# Editing a minibinder against the damage-inducible protein DinB

This site on DinB, from a Candidatus Bathyarchaeota archaeon, poses a mixed chemical problem. Aromatic and aliphatic side chains lie beside histidines, glutamates and a glycine-rich loop, so a binder must cover nonpolar surface without stranding polar groups.

Target sequence: MLESECDLVDIKDLFGYNWYSRRRFLESMAEIPWETVTEKCGASFDSIRNIYLHSLQVEHVVIRWLGGKSAEGIYGSPFDKYTSVNTIKEYSDTVEKETNQYLDTLTKEKLDSLFEFKGGPWDKKRYRIEDVLILLVEEEIHHRGELLCIYWQHDIEPPFTSYLNYKDQV

Starting 63-residue binder: MTEEEYEEYLENAASEEDAELIRQFWEQSQATDDPEEKEQLYFYIFEVFGSPDSTFALELRRR

Co-folded model of the target and the binder:
């Protein structure tokens, strides 16, 4: 047992929860009509497919930046090139692998170090890497709420993805 | 991001507020030689155009 205080936030656990939830939604999308997965639902995000892919793309881009890598070729790809749940799963697996590789490099010191945004409204602002990672968790949970709404609007029961359910199955 | 891609996003922006943000980010991206800054600005253009209610897009609009 360490004599130092325990961490109050476990970043790897939070991302494990994100990936558990994403896998449950992938399984669910494979069981509903593709027409429903791609149906336009409003001006903000068009469809279940596009919301799901957006969350992956944001994580992919930001993880690349945190790792000091370019995200060229990731943003701007049209989501309609993903024509089946299997093609979505292939991208999801790629993002999960890159994210886990980055998370495996983390130390307490790295989490406390600063990432500087360049340009836009955050120009020259610096945030702890841990806070940027928590933002990615927030982004996922935000969009999961949108998926739940769309599912119920189609009279489809969404997968049960509570954090406690995730903890019971680890 | 090419100028042709930028002009397409600008023409198809969902609102004048979004168009102004896209224009501002493009102008900033063309005024810098820093490739990381350019890439982040291009990403913000994509977020404004494609993700009007994401956490990033909401923050971009508040500024």

All structures and effects on binding here are computed, not measured. Each design is compared with the template, the best design so far. Residues belong to the binder unless assigned to the target.

## p.Gln40Tyr, p.Phe43Lys, p.Arg63Ala

Gln40 touches target Trp65 and Lys118, Phe43 sits against target Val61, Trp65 and Tyr75, and Arg63 meets target Pro121. Computed binding drops sharply, and no reliable pose emerges. Placing a charge in the nonpolar patch at 43 is one plausible cause.

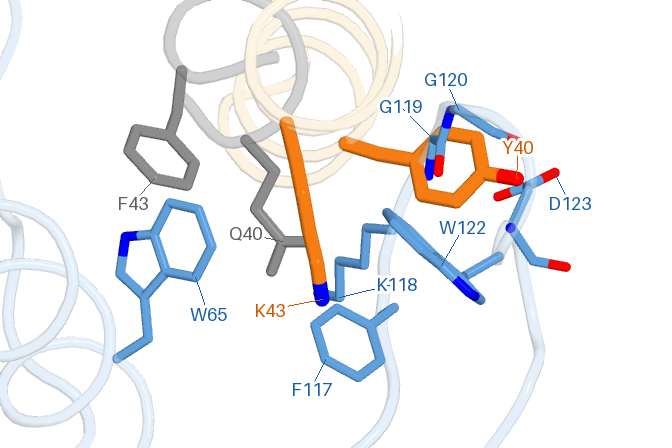
p.Phe43Lys and p.Gln40Tyr, overlaid on the template's pose near target Trp65 and Lys118, with old side chains gray, new ones orange and target residues blue. Only one of the repeated predictions is pictured each time, with dashes for its possible hydrogen bonds; the text follows the consensus of the predictions, so the two can differ.

## p.Glu37Tyr, p.Phe43Met

Glu37 rests on target Lys118, and Phe43 occupies the nonpolar patch. The design is predicted to bind far worse, with its placement uncertain. Methionine is hydrophobic, but may be a poor substitute for a flat ring.

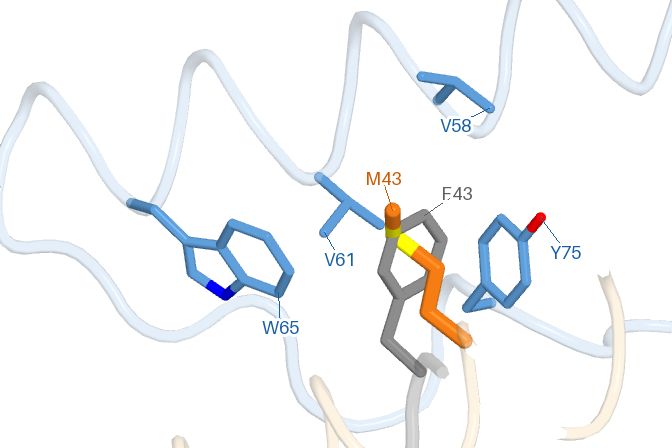
p.Phe43Met beside target Val58, Val61, Trp65 and Tyr75.

## p.Glu37Gly, p.Phe43Leu

The same two residues change, at target Lys118 and the nonpolar patch. This design badly underperforms in silico and also lacks a dependable pose. All three Phe43 replacements are consistent with a need for the ring, though none is tested alone, and glycine may also weaken the helix.

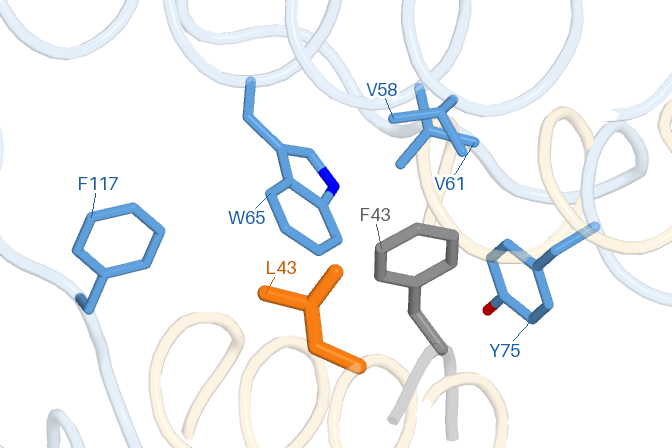
p.Phe43Leu, overlaid on the template's pose near target Val61, Trp65 and Tyr75.

## p.Glu39Asp, p.Tyr44Phe

Glu39 hydrogen-bonds to target Trp65, Ser70 and the Ala71–Glu72 backbone, while Tyr44 lies on target Gly119, Gly120 and Trp122. Computed binding goes up, and this becomes the template. Asp39 trades target Ser70 for a hydrogen bond to target Tyr75, and Phe44 reaches target Trp65 and Pro121. The shorter acid or the less polar ring may fit more snugly.

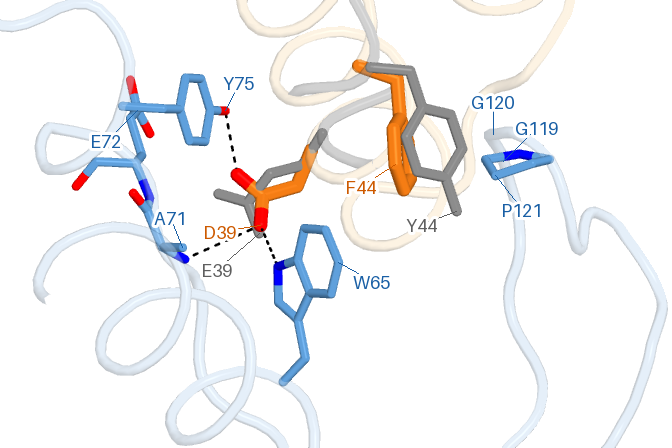
p.Glu39Asp and p.Tyr44Phe among target Trp65, Tyr75 and Gly119–Pro121.

## p.Gln24Glu, p.Phe46Tyr, p.Leu60Thr

Gln24 has no lasting target contact, Phe46 touches target Gly76, and Leu60 covers target Gly120 and Pro121. The design outperforms the template in silico and replaces it. Tyr46 stays on target Gly76 and Thr60 on target Pro121, while Ser51 gains a hydrogen bond to target His54. These small shifts single out no edit.

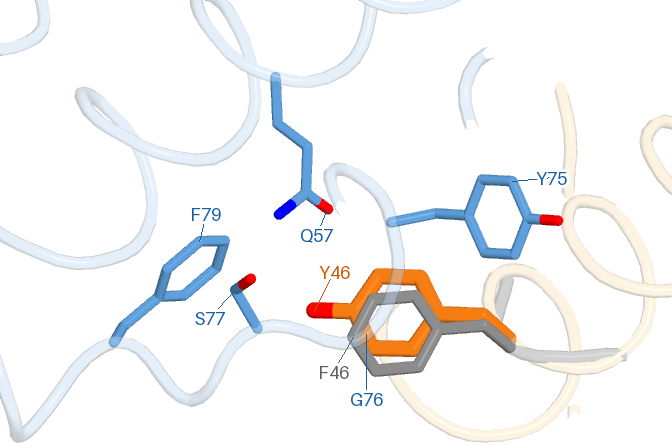
p.Phe46Tyr near target Gln57, Tyr75 and Gly76.

## p.Glu5Gln, p.Tyr42His, p.Glu47Met, p.Thr55Ile

Glu5 makes no persistent contact, Tyr42 leans on target Tyr75, Glu47 grazes target His54 and Val58, and Thr55 hydrogen-bonds to target Glu139. The design is predicted to bind better, so all four edits carry forward.

Met47 packs against target His54. Ile55 lies along target Glu138, Glu139 and His142, bonding to Glu139 through its own backbone. Gln5 and His42 make only glancing contact. Added nonpolar packing probably helps, since even glutamates offer methylene groups to cover.

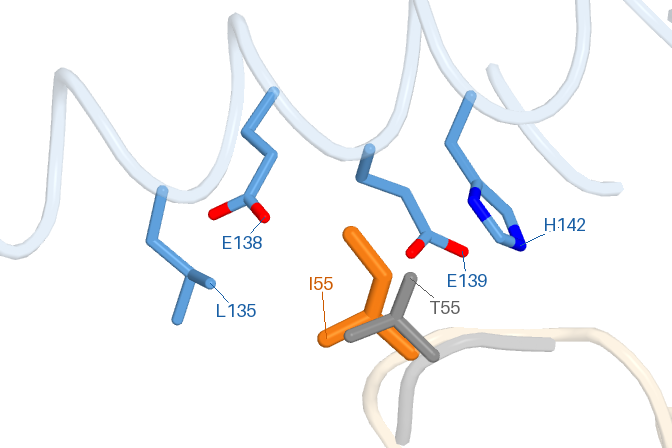
p.Thr55Ile against target Glu138, Glu139 and His142.

## p.Leu10Val, p.Ile22Leu, p.Phe49Tyr

None of these residues has a steady target contact. Computed binding is essentially unchanged, and the template stays. The replacements also remain off the interface, which likely explains the indifference.

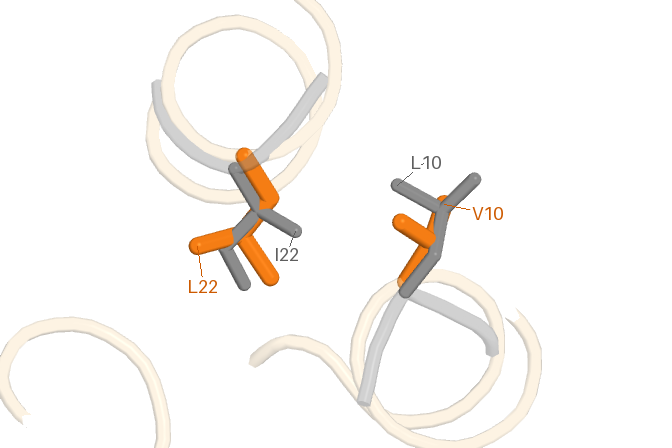
p.Leu10Val and p.Ile22Leu, with no target residue close enough to draw.

## p.Phe25Ser, p.Gln40Tyr, p.Asp53His

Phe25 brushes target Gly120, and Gln40 hydrogen-bonds to the target's Lys118–Gly119 backbone. Asp53 touches target Ser44 and bonds through its backbone to target His142. Computed binding falls steeply, leaving no trustworthy pose. As in the first design, tyrosine at 40 may be unable to reproduce the amide's hydrogen bonds, although the other edits could be responsible.

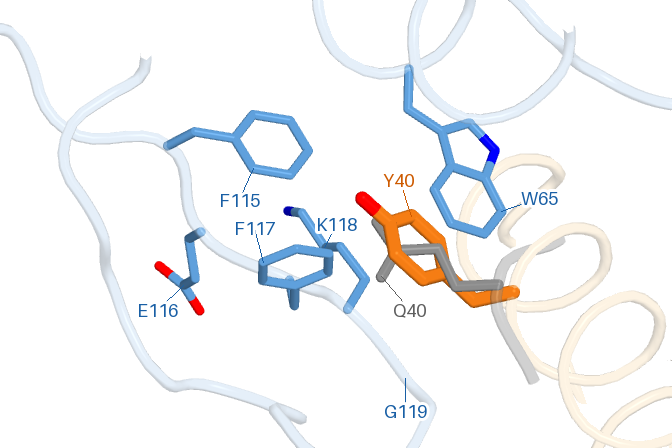
p.Gln40Tyr near target Trp65 and Phe117–Gly119.

## p.Gly50Glu, p.Phe56Pro

Gly50 skims target Ser44 and Phe45, while Phe56 nestles among target Val58, Val62, Trp122, Leu135 and Glu139. The design is predicted to bind about as well, and is not adopted. Pro56 loses all steady contact, Glu50 only grazes target Phe45, and Asp39 gains a hydrogen bond to target Ser70. The contacts do not explain why losing the ring costs so little.

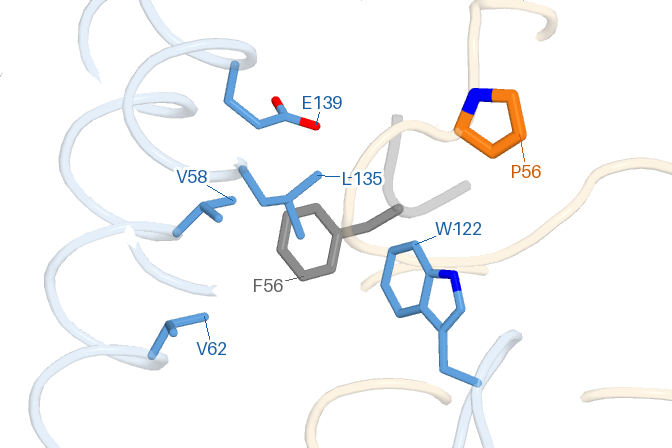
p.Phe56Pro by target Val58, Val62, Trp122 and Leu135.

## p.Leu21Ile, p.Ile22Leu, p.Leu58Gln

Leu21 and Ile22 are off the interface, and Leu58 lightly touches target His142. Computed binding rises, making this the template. The edited positions gain no contacts, but Phe25 settles on target Gly120 and Thr60 on target Pro121. A subtle repacking of the binder is one possible reason.

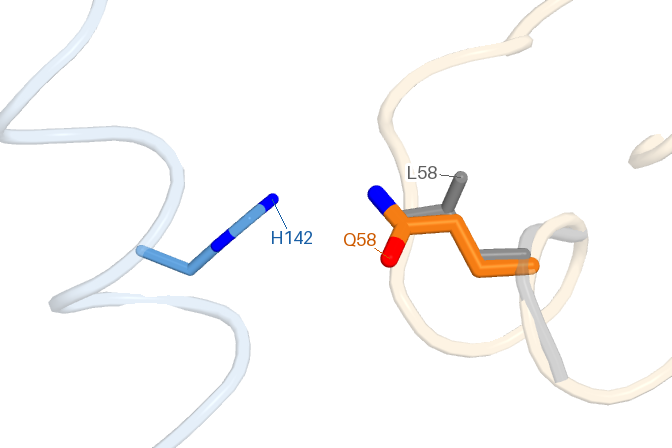
p.Leu58Gln beside target His142.

## p.Gly50Glu, p.Ser51Ala

Gly50 now has no lasting contact, and Ser51 hydrogen-bonds to target His54. The pair outperforms the template in silico and is kept. Ala51 packs against target Phe45 and His54, while Glu50 stays clear. A methyl group may suit these rings better than a hydroxyl, or replacing glycine may steady the helix end.

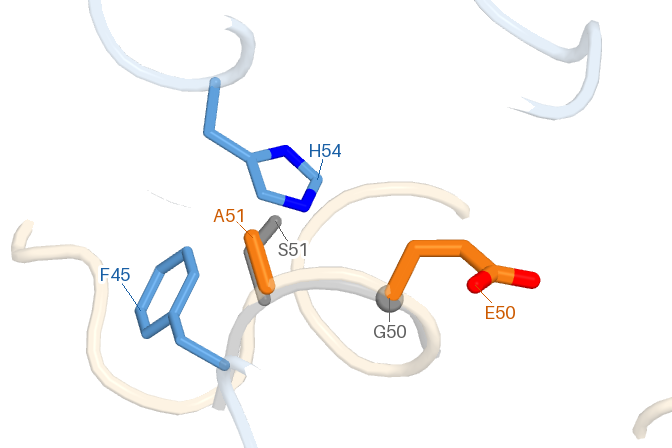
p.Ser51Ala and p.Gly50Glu near target Phe45 and His54.

## p.Phe44Tyr, p.Asp53Gly

Phe44 spans target Trp65 and Gly119–Trp122, and Asp53 hydrogen-bonds to target Ser44 and His142. The design is predicted to bind worse. Tyr44 keeps the same neighbors, but Gly53 loses both bonds, and Gln40 loses its bond to target Gly119. A loosened loop at 53 may contribute, as may the added hydroxyl.

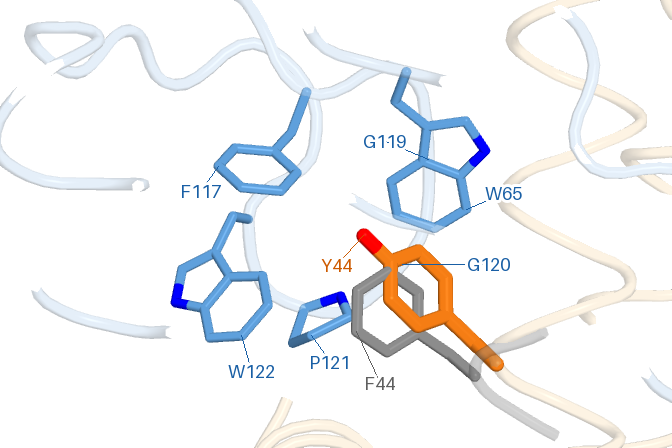
p.Phe44Tyr against target Trp65 and Gly119–Trp122.

## p.Phe25His, p.Leu41Tyr

Phe25 rests on target Gly120, and Leu41 on target Gly119. Computed binding goes down sharply. His25 hydrogen-bonds to the target's Gly120 backbone and Tyr41 to target Asp123, but Asp39 loses its bonds to target Trp65 and Ala71. The new polar contacts may pull the binder out of register.

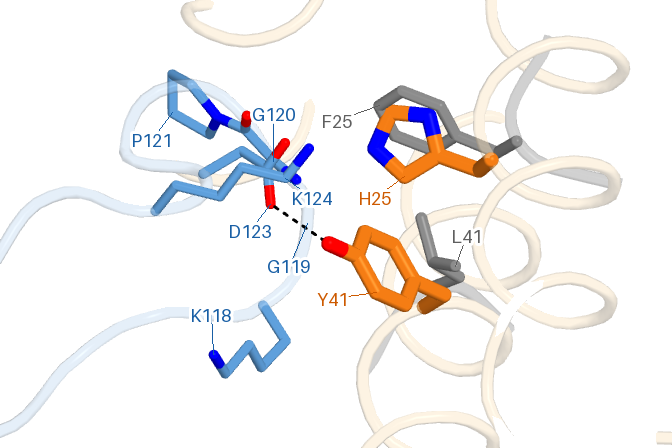
p.Leu41Tyr and p.Phe25His along target Lys118–Gly120 and Asp123.

## p.Phe44Tyr, p.Asp53Glu, p.Ile55Val

Phe44 covers the target's glycine-rich loop, Asp53 bonds to target Ser44 and His142, and Ile55 lies on target Glu138, Glu139 and His142. The design underperforms by a wide margin in silico. Tyr44 leaves target Pro121 and Trp122, Glu53 merely brushes target Ser44, and Val55 loses steady contact. Side-chain length appears to matter here, even when the chemistry is conserved.

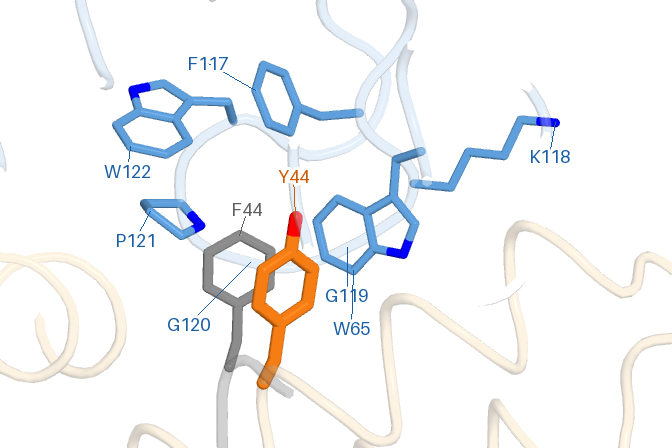
p.Phe44Tyr near target Trp65 and Gly119–Trp122.

## p.Pro52Ser, p.Phe56Met, p.Thr60Phe

Pro52 touches target Ser44, Phe56 sits between target Val58, Trp122 and Leu135, and Thr60 grazes target Pro121. The design is predicted to bind much worse. Ser52 disengages, Met56 just reaches target Pro121 and Trp122, and Phe60 lies on target Gly120 and Pro121. Since Pro56 was tolerated, a more flexible loop at 52 or crowding at 60 may matter more than the missing ring.

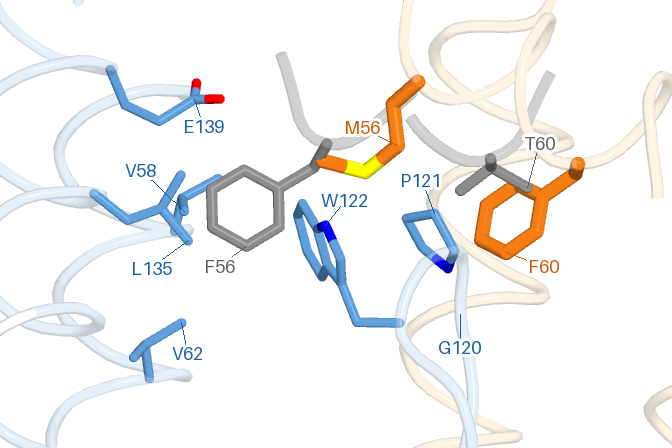
p.Phe56Met and p.Thr60Phe near target Val58, Pro121 and Trp122.

## p.Glu50Gln, p.Phe56Ala, p.Glu59Ile

Glu50 makes no steady contact, Phe56 fills its nonpolar pocket, and Glu59 lies against target Pro121 and Trp122. Computed binding drops heavily. Gln50 brushes target Phe79, Ala56 vacates the pocket, and Ile59 retains only target Pro121. Losing both contacts with target Trp122 together may cost more than losing the ring at 56 did earlier.

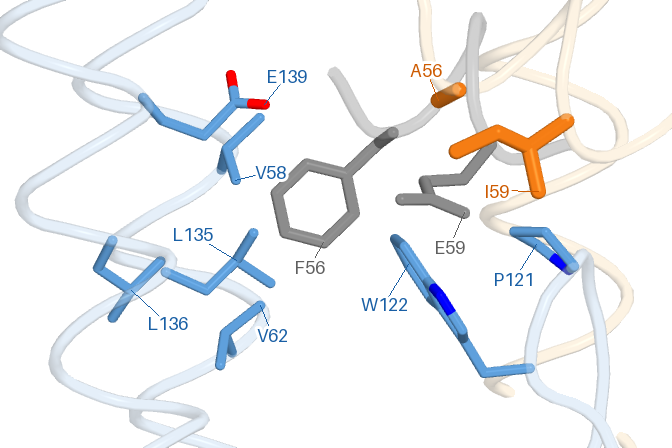
p.Phe56Ala and p.Glu59Ile near target Pro121, Trp122 and Leu135.

## p.Asp53Asn, p.Ile55Lys, p.Arg63Ile

Asp53 bonds to target Ser44 and His142, Ile55 covers target Glu138, Glu139 and His142, and Arg63 touches target Pro121. The design is predicted to bind far worse. Lys55 forms salt bridges with both target glutamates, but Asn53 loses the hydrogen bonds and Ile63 makes only faint contact. Charge pairing apparently does not repay the lost fit.

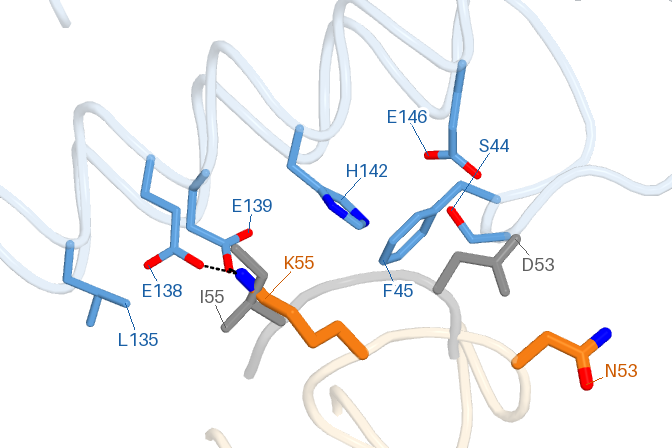
p.Ile55Lys and p.Asp53Asn near target Ser44, Glu138, Glu139 and His142.

## What this target wants from a binder

The best design is the template that emerged from p.Gly50Glu with p.Ser51Ala. It is predicted to bind far better than the start, with a confidently modelled interface.

Final sequence: MTEEQYEEYLENAASEEDAEILREFWEQSQATDDPEEKDQLHFFIYMVFEAPDSIFAQETRRR

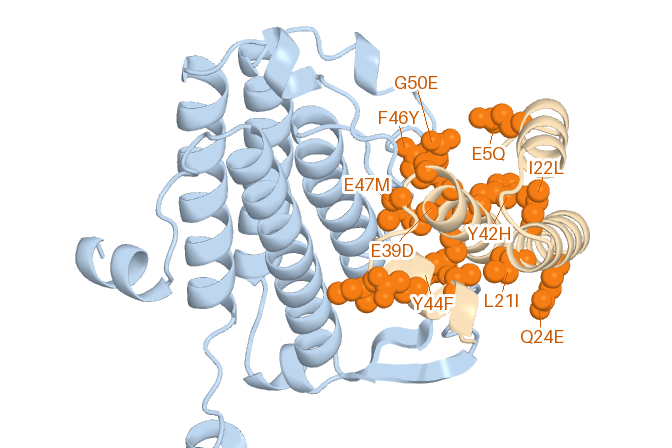
The final complex, with the target pale blue, the binder pale orange and side chains that differ from the start as orange spheres.

Edits always came in groups, so each preference is an inference. The predictions favor phenylalanines at 43 and 44, covering the target's Val61–Trp65–Tyr75 patch and glycine-rich loop. Beside them, Asp39 and Gln40 supply a short acid and an amide for hydrogen bonds to the target's Trp65 and loop backbones.

Further along, they favor nonpolar Met47, Ala51 and Ile55, against target Val58, Phe45 and His142 respectively. They also favor keeping Asp53, despite the nearby target Glu146, as every design replacing it fares worse. Phe56 packs extensively, but its necessity is unresolved.

The predictions argue against nonaromatic residues at 43, tyrosine at 40, valine or lysine at 55, and polar rings at 25 and 41 together. On this surface, new salt bridges and hydrogen bonds do not appear to make up for disturbed packing.